Design review of a minibinder against a Clostridiaceae RNA polymerase sigma subunit

The binder covers a mostly helical surface of the DNA-directed RNA polymerase subunit sigma from Clostridiaceae, where isoleucines and leucines lie alongside arginines, lysines and an aspartate. The starting design is a 70-residue, three-helix minibinder that meets this surface mainly through its second and third helices. All structures and effects on binding described here are computed predictions, and none has been measured.

Target sequence, possibly one domain of the protein: MEEMELIERCKNKDLLAFEKLFSIYENKIYNLSYYTLKNKEDARDVTQDVCLKIYKSIEKFQGNSKISTWIYRITYNTCIDYLKKKKAEISFEEASKFEIDNEYRVESIVEKNEIKNIIKKCILRLSNDHRTIIILRDINGLSYQEISEILGLEIGTVKSRINRAREALKNELTKTGIRRGC

Starting binder: MTLEEIKEFAEEVAEEAEEKGKQYLVDMAPLIAEVYAFHRANGVSEEEAKKLAKEAIKRLEEDFEDLLNQ

A model of the two together, with the target as the first chain:
Amino acid sequence: MEEMELIERCKNKDLLAFEKLFSIYENKIYNLSYYTLKNKEDARDVTQDVCLKIYKSIEKFQGNSKISTWIYRITYNTCIDYLKKKKAEISFEEASKFEIDNEYRVESIVEKNEIKNIIKKCILRLSNDHRTIIILRDINGLSYQEISEILGLEIGTVKSRINRAREALKNELTKTGIRRGC
Amino acid sequence: MTLEEIKEFAEEVAEEAEEKGKQYLVDMAPLIAEVYAFHRANGVSEEEAKKLAKEAIKRLEEDFEDLLNQ
Repeated sequence: MEEMELIERCKNKDLLAFEKLFSIYENKIYNLSYYTLKNKEDARDVTQDVCLKIYKSIEKFQGNSKISTWIYRITYNTCIDYLKKKKAEISFEEASKFEIDNEYRVESIVEKNEIKNIIKKCILRLSNDHRTIIILRDINGLSYQEISEILGLEIGTVKSRINRAREALKNELTKTGIRRGC
Repeated sequence: MTLEEIKEFAEEVAEEAEEKGKQYLVDMAPLIAEVYAFHRANGVSEEEAKKLAKEAIKRLEEDFEDLLNQ
């Protein structure tokens, strides 16, 4: 089924079309939310909010971009709004490495059983801007133009941020000893 | 998916990059391994996840070459 036909059915409130659309994108929405928010419960909440926003606003999608770019923009904006609301409720004083320390100290909260999480933890220690662009560019394979539209950045800024984000990740990986270099 | 599978893939990436003299790919092999692991965790087959990881390598190469030509 062509993407355009699926979208038109969604605009007509076809529930089967929405089910198919969400089956394609729900995990992608969750993963972007998780890496942005660094919290499983918050990412699940945002994923539900994003799915509802898509349902309510798909008729506003004009086809100027891929549906995936539009969905990622809604996801990112919802995450940013969520972070702003959370910051207003709690004074911010955390660096990303303090989050890691807290998780190690609270055994009942540590839910991860996979040893492969070391690389993921390095990504999570990056600044929000660097972490987000790694996910979009390297993990999800988006173009510079698509990232520019999602993040509201000029192409030159996208390129320079990608380079700096990769350098920051390299530095984090070196700290853990995964890549000390030969 | 096991830690050994991910480590083996990362080592393969790093070894191929060393043979080609591309230190930037050696440095980023863990990121490429995470691309592989990410898609595997989301239900993508081993074969497809390797293909996506190879596309990520190509993007890194293109981005690096673009940087050098500036």

Each step edits the parent, meaning the best design so far, and is compared with it. Edited residues always belong to the binder.

1. Val35→Trp enlarges a helix 2 residue that rests against target Ile139. The variant ranks far worse. The tryptophan reaches target Asp138 as well as Ile139, but binder Leu31 loses contact with Asp138, and binder His39 loses its hydrogen bond to the Ile139 backbone. The large ring probably holds its neighbours off the surface.

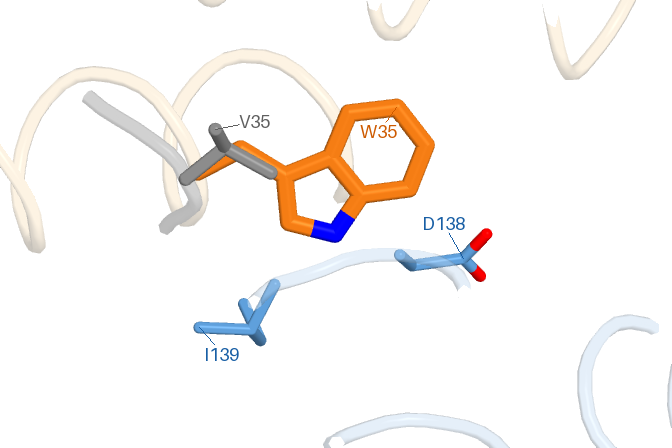
Val35→Trp beside target Asp138 and Ile139, with the old side chain gray, the new one orange and target residues blue. In every panel, a dashed line is a polar contact in that particular model; only those that persist from model to model count as bonds in the text.

2. Pro30→Val replaces a helix 2 proline lying against target Ile119, Leu173 and Ile178. Computed binding goes down. Valine touches the same residues, so the contacts do not explain the loss; proline's effect on local helix shape may matter.

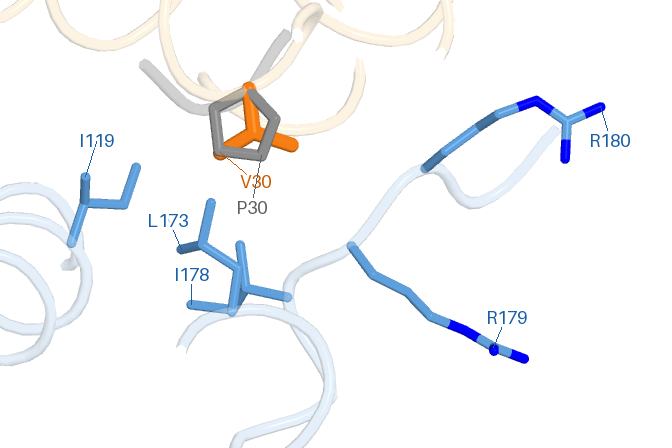
Pro30→Val near target Ile119, Leu173 and Ile178.

3. Asp63→Gln alters a helix 3 residue that forms salt bridges with target Arg137 and Arg166 and a hydrogen bond with target Tyr144. The edit is predicted to weaken binding greatly, and the binder can no longer be placed reliably. A longer, neutral amide is probably a poor substitute for a carboxylate between two arginines.

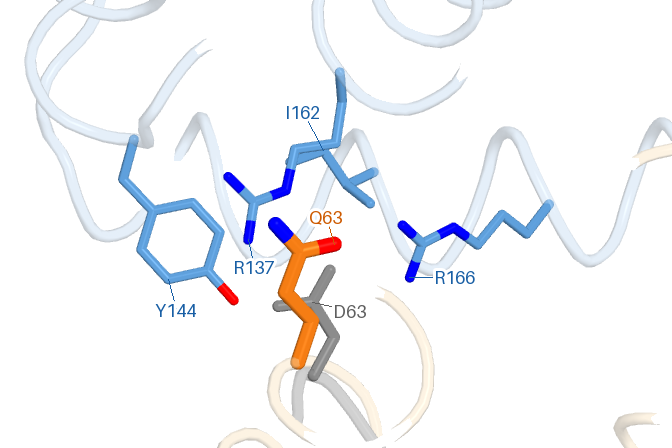
Asp63→Gln laid onto the parent's pose, with target Arg137, Tyr144 and Arg166.

4. Pro30→Ala, His39→Asn and Asp66→Met come together. The proline meets target Ile119, Leu173 and Ile178, the histidine bonds to the target Ile139 backbone, and the helix 3 aspartate grazes target Lys159. This combination ranks worse. Alanine no longer reaches Ile178 and asparagine makes no lasting contact, while methionine settles against target Tyr144 and Lys159. The losses may outweigh the gains, but no single edit can be blamed.

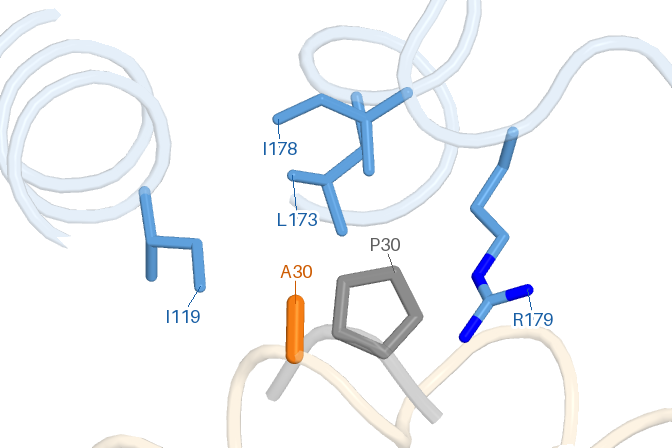
Pro30→Ala near target Ile119, Leu173 and Ile178.

5. Glu34→Arg reverses the charge of a helix 2 residue touching target Ile119. Computed binding falls sharply, and no dependable bound arrangement emerges. A long, positive side chain plausibly fits badly in a hydrophobic patch bordered by lysines.

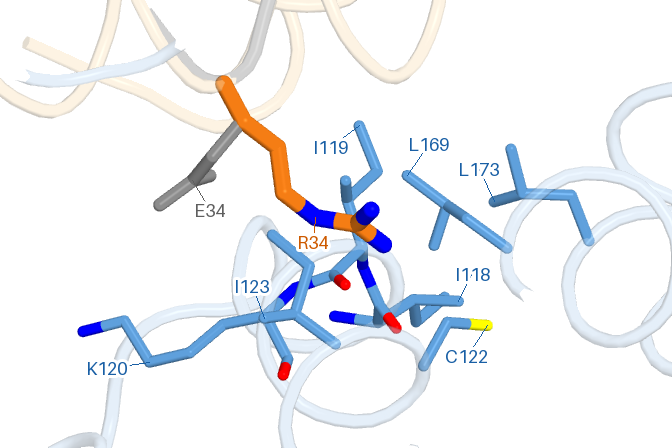
Glu34→Arg laid onto the parent's pose, with target Ile119, Lys120, Ile123 and Leu173.

6. Ile6→Ala, Leu31→Tyr and Leu60→Ala change a residue in each helix. Ile6 brushes target Lys116, Leu31 lies against target Asp138 and Leu169, and Leu60 meets target Arg166. The result ranks far worse. Tyrosine adds contacts with target Ile123 and Ile134 and a hydrogen bond to Asp138, yet the binder shifts, its His39 loses the backbone bond, and Ala60 scarcely reaches Arg166. Either the tyrosine's bulk or the trimmed side chains could be responsible.

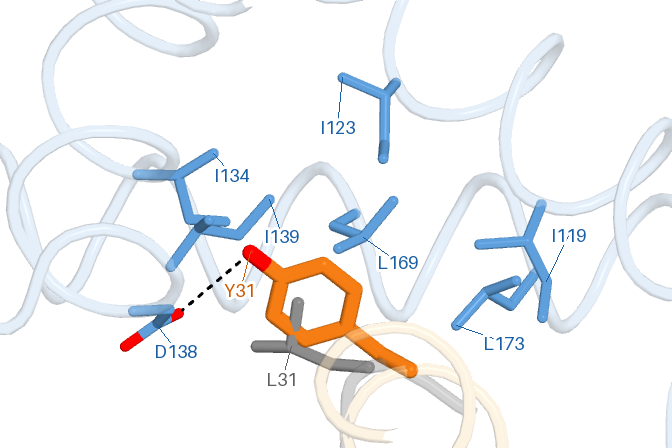
Leu31→Tyr among target Ile123, Ile134, Asp138 and Leu169.

7. Met1→Leu, Arg59→Lys and Leu60→Phe alter the N-terminus and helix 3. Met1 skims target Lys116, Arg59 hydrogen-bonds to the backbone of target Arg137 and Asp138, and Leu60 touches target Arg166. Predicted binding is much weaker, with no trustworthy placement of the binder. Lysine keeps the charge but may not reproduce arginine's spread of hydrogen bonds, and phenylalanine may crowd the site; the step does not separate these effects.

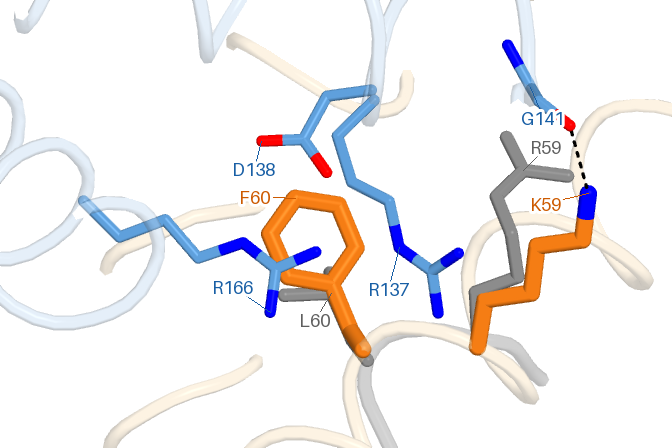
Arg59→Lys and Leu60→Phe with target Arg137, Asp138, Gly141 and Arg166.

8. Pro30→Glu, Leu31→Ile and Asp63→Pro replace residues that meet, respectively, the patch around target Leu173, target Asp138 and Leu169, and the target's Arg137 and Arg166. The design ranks far below the parent, and its position on the target is uncertain. Losing the aspartate could suffice, as in step 3, and proline may also distort helix 3.

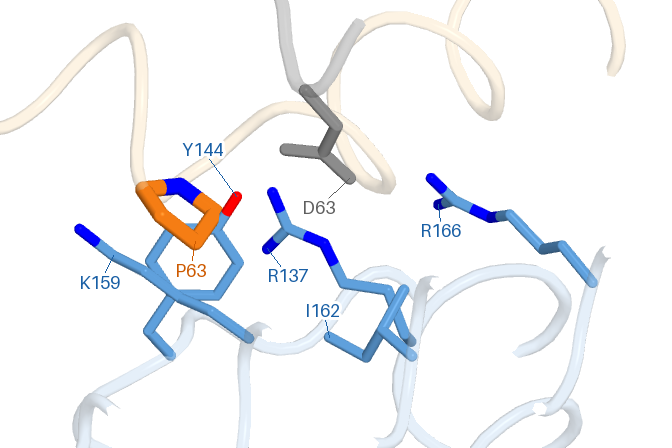
Asp63→Pro laid onto the parent's pose, with target Arg137, Tyr144 and Arg166.

9. Met1→Tyr, Val26→Ala and Asp63→Tyr are combined. Met1 lightly touches target Lys116, Val26 in helix 2 has no consistent target contact, and Asp63 bridges the target's arginine pair. Computed binding drops steeply, leaving no reliable pose to inspect. The missing carboxylate is again a likely cause, though the other edits may contribute.

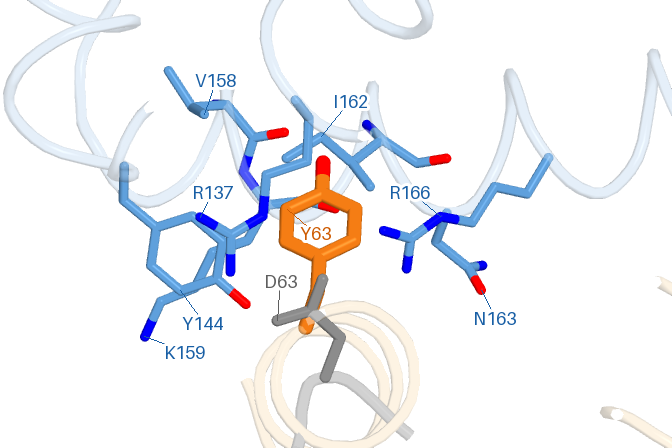
Asp63→Tyr laid onto the parent's pose, with target Arg137, Tyr144, Lys159 and Arg166.

10. Val26→Ile adds a carbon to a helix 2 side chain that makes no sustained contact with the target. The variant ranks better and becomes the parent. Isoleucine also stays clear of the target, but the pose shifts: binder Tyr24 now hydrogen-bonds to target Arg166, and binder Glu34 meets target Ile123. The benefit appears indirect, perhaps arising from packing within the binder.

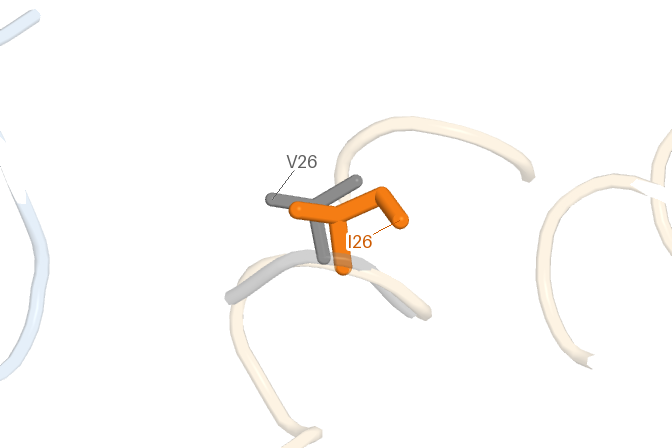
Val26→Ile, with no target residue close enough to be drawn.

11. Leu31→Ile moves the branch point of a side chain resting on target Asp138 and Leu169. This is predicted to weaken binding. Isoleucine keeps both partners and adds target Arg166, while binder Glu34 gains target Ile139 and binder Arg59 stops leaning on target Arg137. These mixed changes offer no clear explanation.

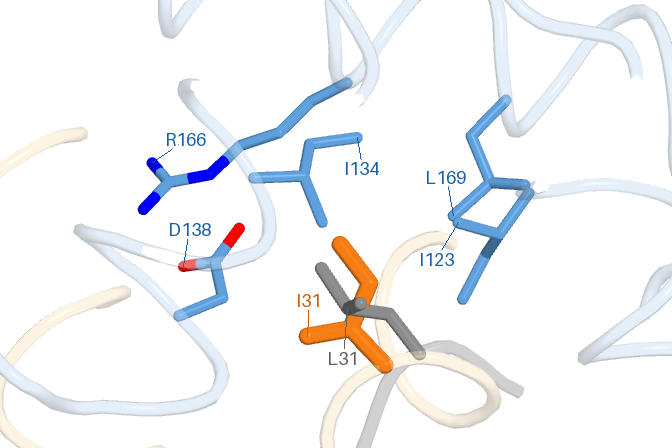
Leu31→Ile with target Asp138, Arg166 and Leu169.

12. Tyr24→Glu, Pro30→Trp and Leu31→Ile all fall in helix 2. Tyr24 bonds to target Arg166, Pro30 touches target Ile119 and Leu173, and Leu31 touches target Asp138 and Leu169. Computed binding goes down a long way. Glutamate does not keep the Arg166 contact, tryptophan lies against target Ile178 and Arg179 instead of proline's partners, and binder His39 loses its backbone bond. The ring may be too large for proline's place, although its share of the loss is unknown.

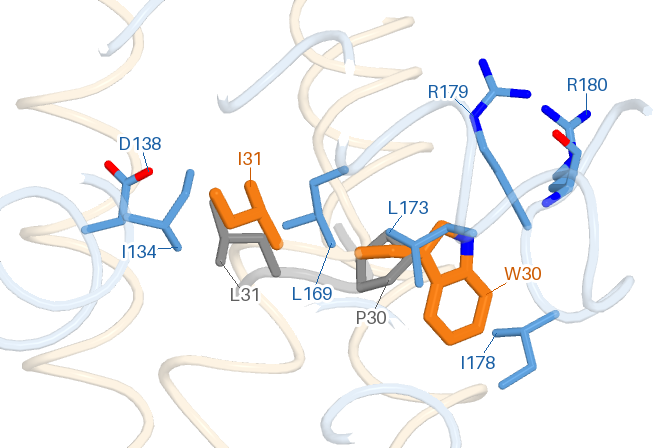
Pro30→Trp and Leu31→Ile with target Asp138, Leu169, Ile178 and Arg179.

13. Ala37→Ile, Asp66→Ala and Gln70→Met are made together. Ala37 in helix 2 touches target Lys116, Asp66 grazes target Tyr144 and Lys159, and the terminal Gln70 just reaches Lys159. The variant ranks worse. Isoleucine finds no new partner, alanine only brushes Tyr144, and methionine skims target Ser160. Removing a negative charge near Lys159 may cost something, but the contacts say little.

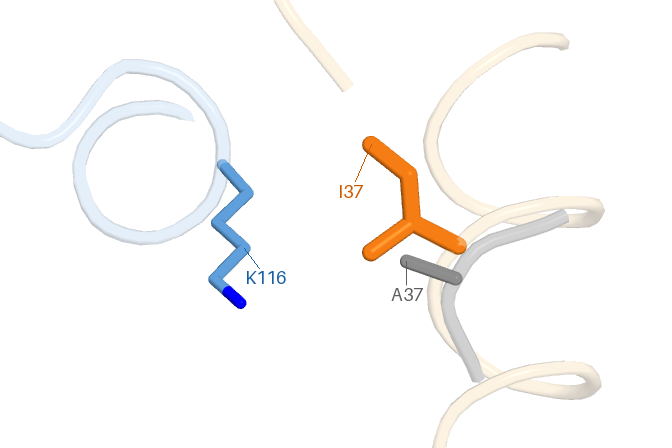
Ala37→Ile beside target Lys116.

14. Lys7→Arg, Leu31→Ile and Glu34→Met span helices 1 and 2. Lys7 has no regular target partner, Leu31 meets target Asp138 and Leu169, and Glu34 touches target Ile123 and hydrogen-bonds to target Tyr35. The set is predicted to strengthen binding, and all three edits pass into the new parent. In a shifted pose, Arg7 bonds to the backbone of target Gly177 and lies along target Ile178 and Arg180. Met34 nestles among target Ile119, Ile139 and Leu173, and Ile31 meets target Arg166, Leu169 and Lys170, while binder Tyr24 gives up its hydrogen bond. Methionine plausibly suits this hydrophobic patch better than a charged residue does. Since Leu31→Ile alone ranks worse, the gain probably depends on one or both of the other edits.

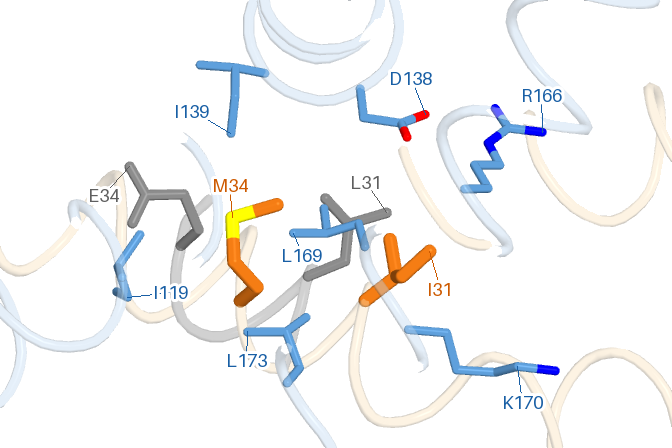
Glu34→Met and Leu31→Ile, with the old binder laid onto the new pose, near target Ile119, Ile139, Leu169 and Leu173.

15. Ala33→Glu puts a charge on a helix 2 position that only grazes target Ile178. Computed binding goes down. The glutamate forms a salt bridge with target Arg179, but binder Ile6 loses its contact with Ile178. An ion pair with a loop residue may not repay the lost hydrophobic packing.

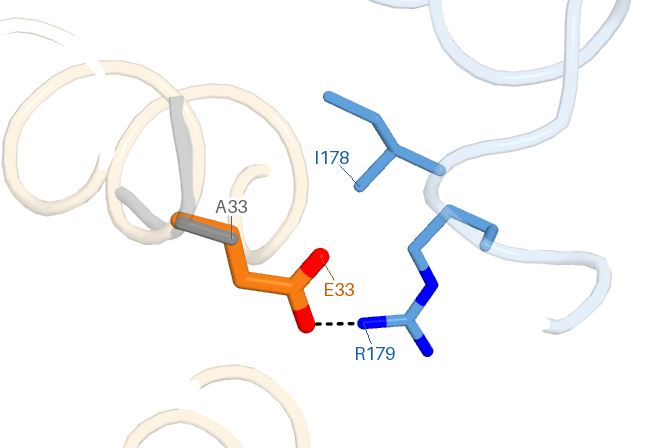
Ala33→Glu beside target Ile178 and Arg179.

16. Glu4→Asp, Val35→Ile and Phe38→Thr involve helices 1 and 2. Glu4 has no stable target contact, Val35 touches target Asp138, and Phe38 spreads across target Asn31, Tyr35, Ile123, Ile135 and Ile139. The design ranks far worse. Asp4 stays free and Ile35 keeps Asp138, but threonine retains only Ile139, and binder Asn42 loses its hydrogen bond to target Asn31. Removing the ring is the likeliest cause, though it is not tested alone.

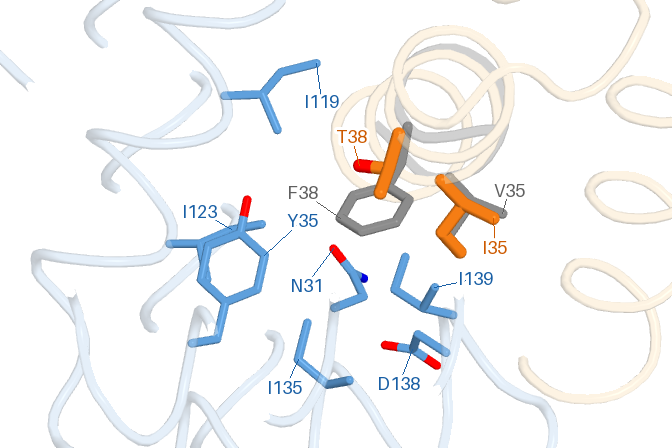
Phe38→Thr and Val35→Ile with target Asn31, Tyr35, Ile135, Asp138 and Ile139.

The best design is the one from step 14. It carries Lys7→Arg, Val26→Ile, Leu31→Ile and Glu34→Met, ranks far better than the start, and has a confidently predicted interface.

Final binder: MTLEEIREFAEEVAEEAEEKGKQYLIDMAPIIAMVYAFHRANGVSEEEAKKLAKEAIKRLEEDFEDLLNQ

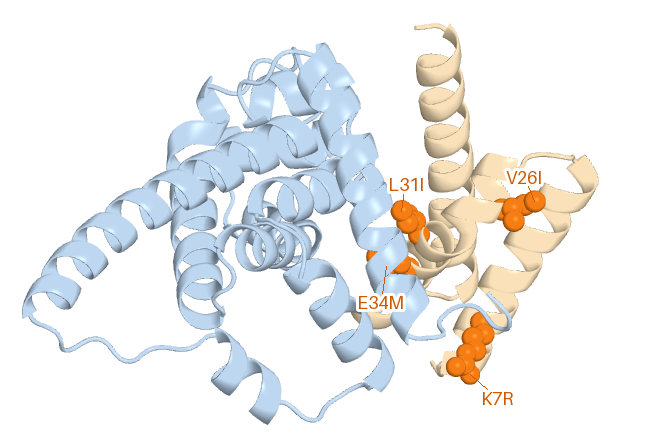
The final complex, with the target pale blue, the binder pale orange and side chains that differ from the start as orange spheres.

Against this target, the predictions favor a hydrophobic face on helix 2 beside a polar anchor on helix 3. The anchor calls for a short acidic residue, binder Asp63, facing target Arg137, Arg166 and Tyr144; every design lacking it ranks far worse. Binder Arg59 and His39 add hydrogen bonds to the target backbone from Arg137 to Ile139, though neither is tested alone.

On helix 2, the favored design has an aromatic ring at position 38 and a flexible nonpolar chain at 34, covering the target's isoleucine-rich patch. It keeps compact Pro30 and Val35 and an aliphatic residue at 31, where isoleucine appears in an improvement only alongside Arg7 and Met34. Binder Arg7 extends the interface to the target loop from Gly177 to Arg180, and binder Ile26 helps without steady contact.

The predictions argue against removing the acid at binder position 63, placing arginine at 34, replacing Pro30 or putting a large ring at 35. Less directly, they disfavor a ring at 31 and a small residue at 38. A new contact seems to be worth little when it comes at the expense of these established ones.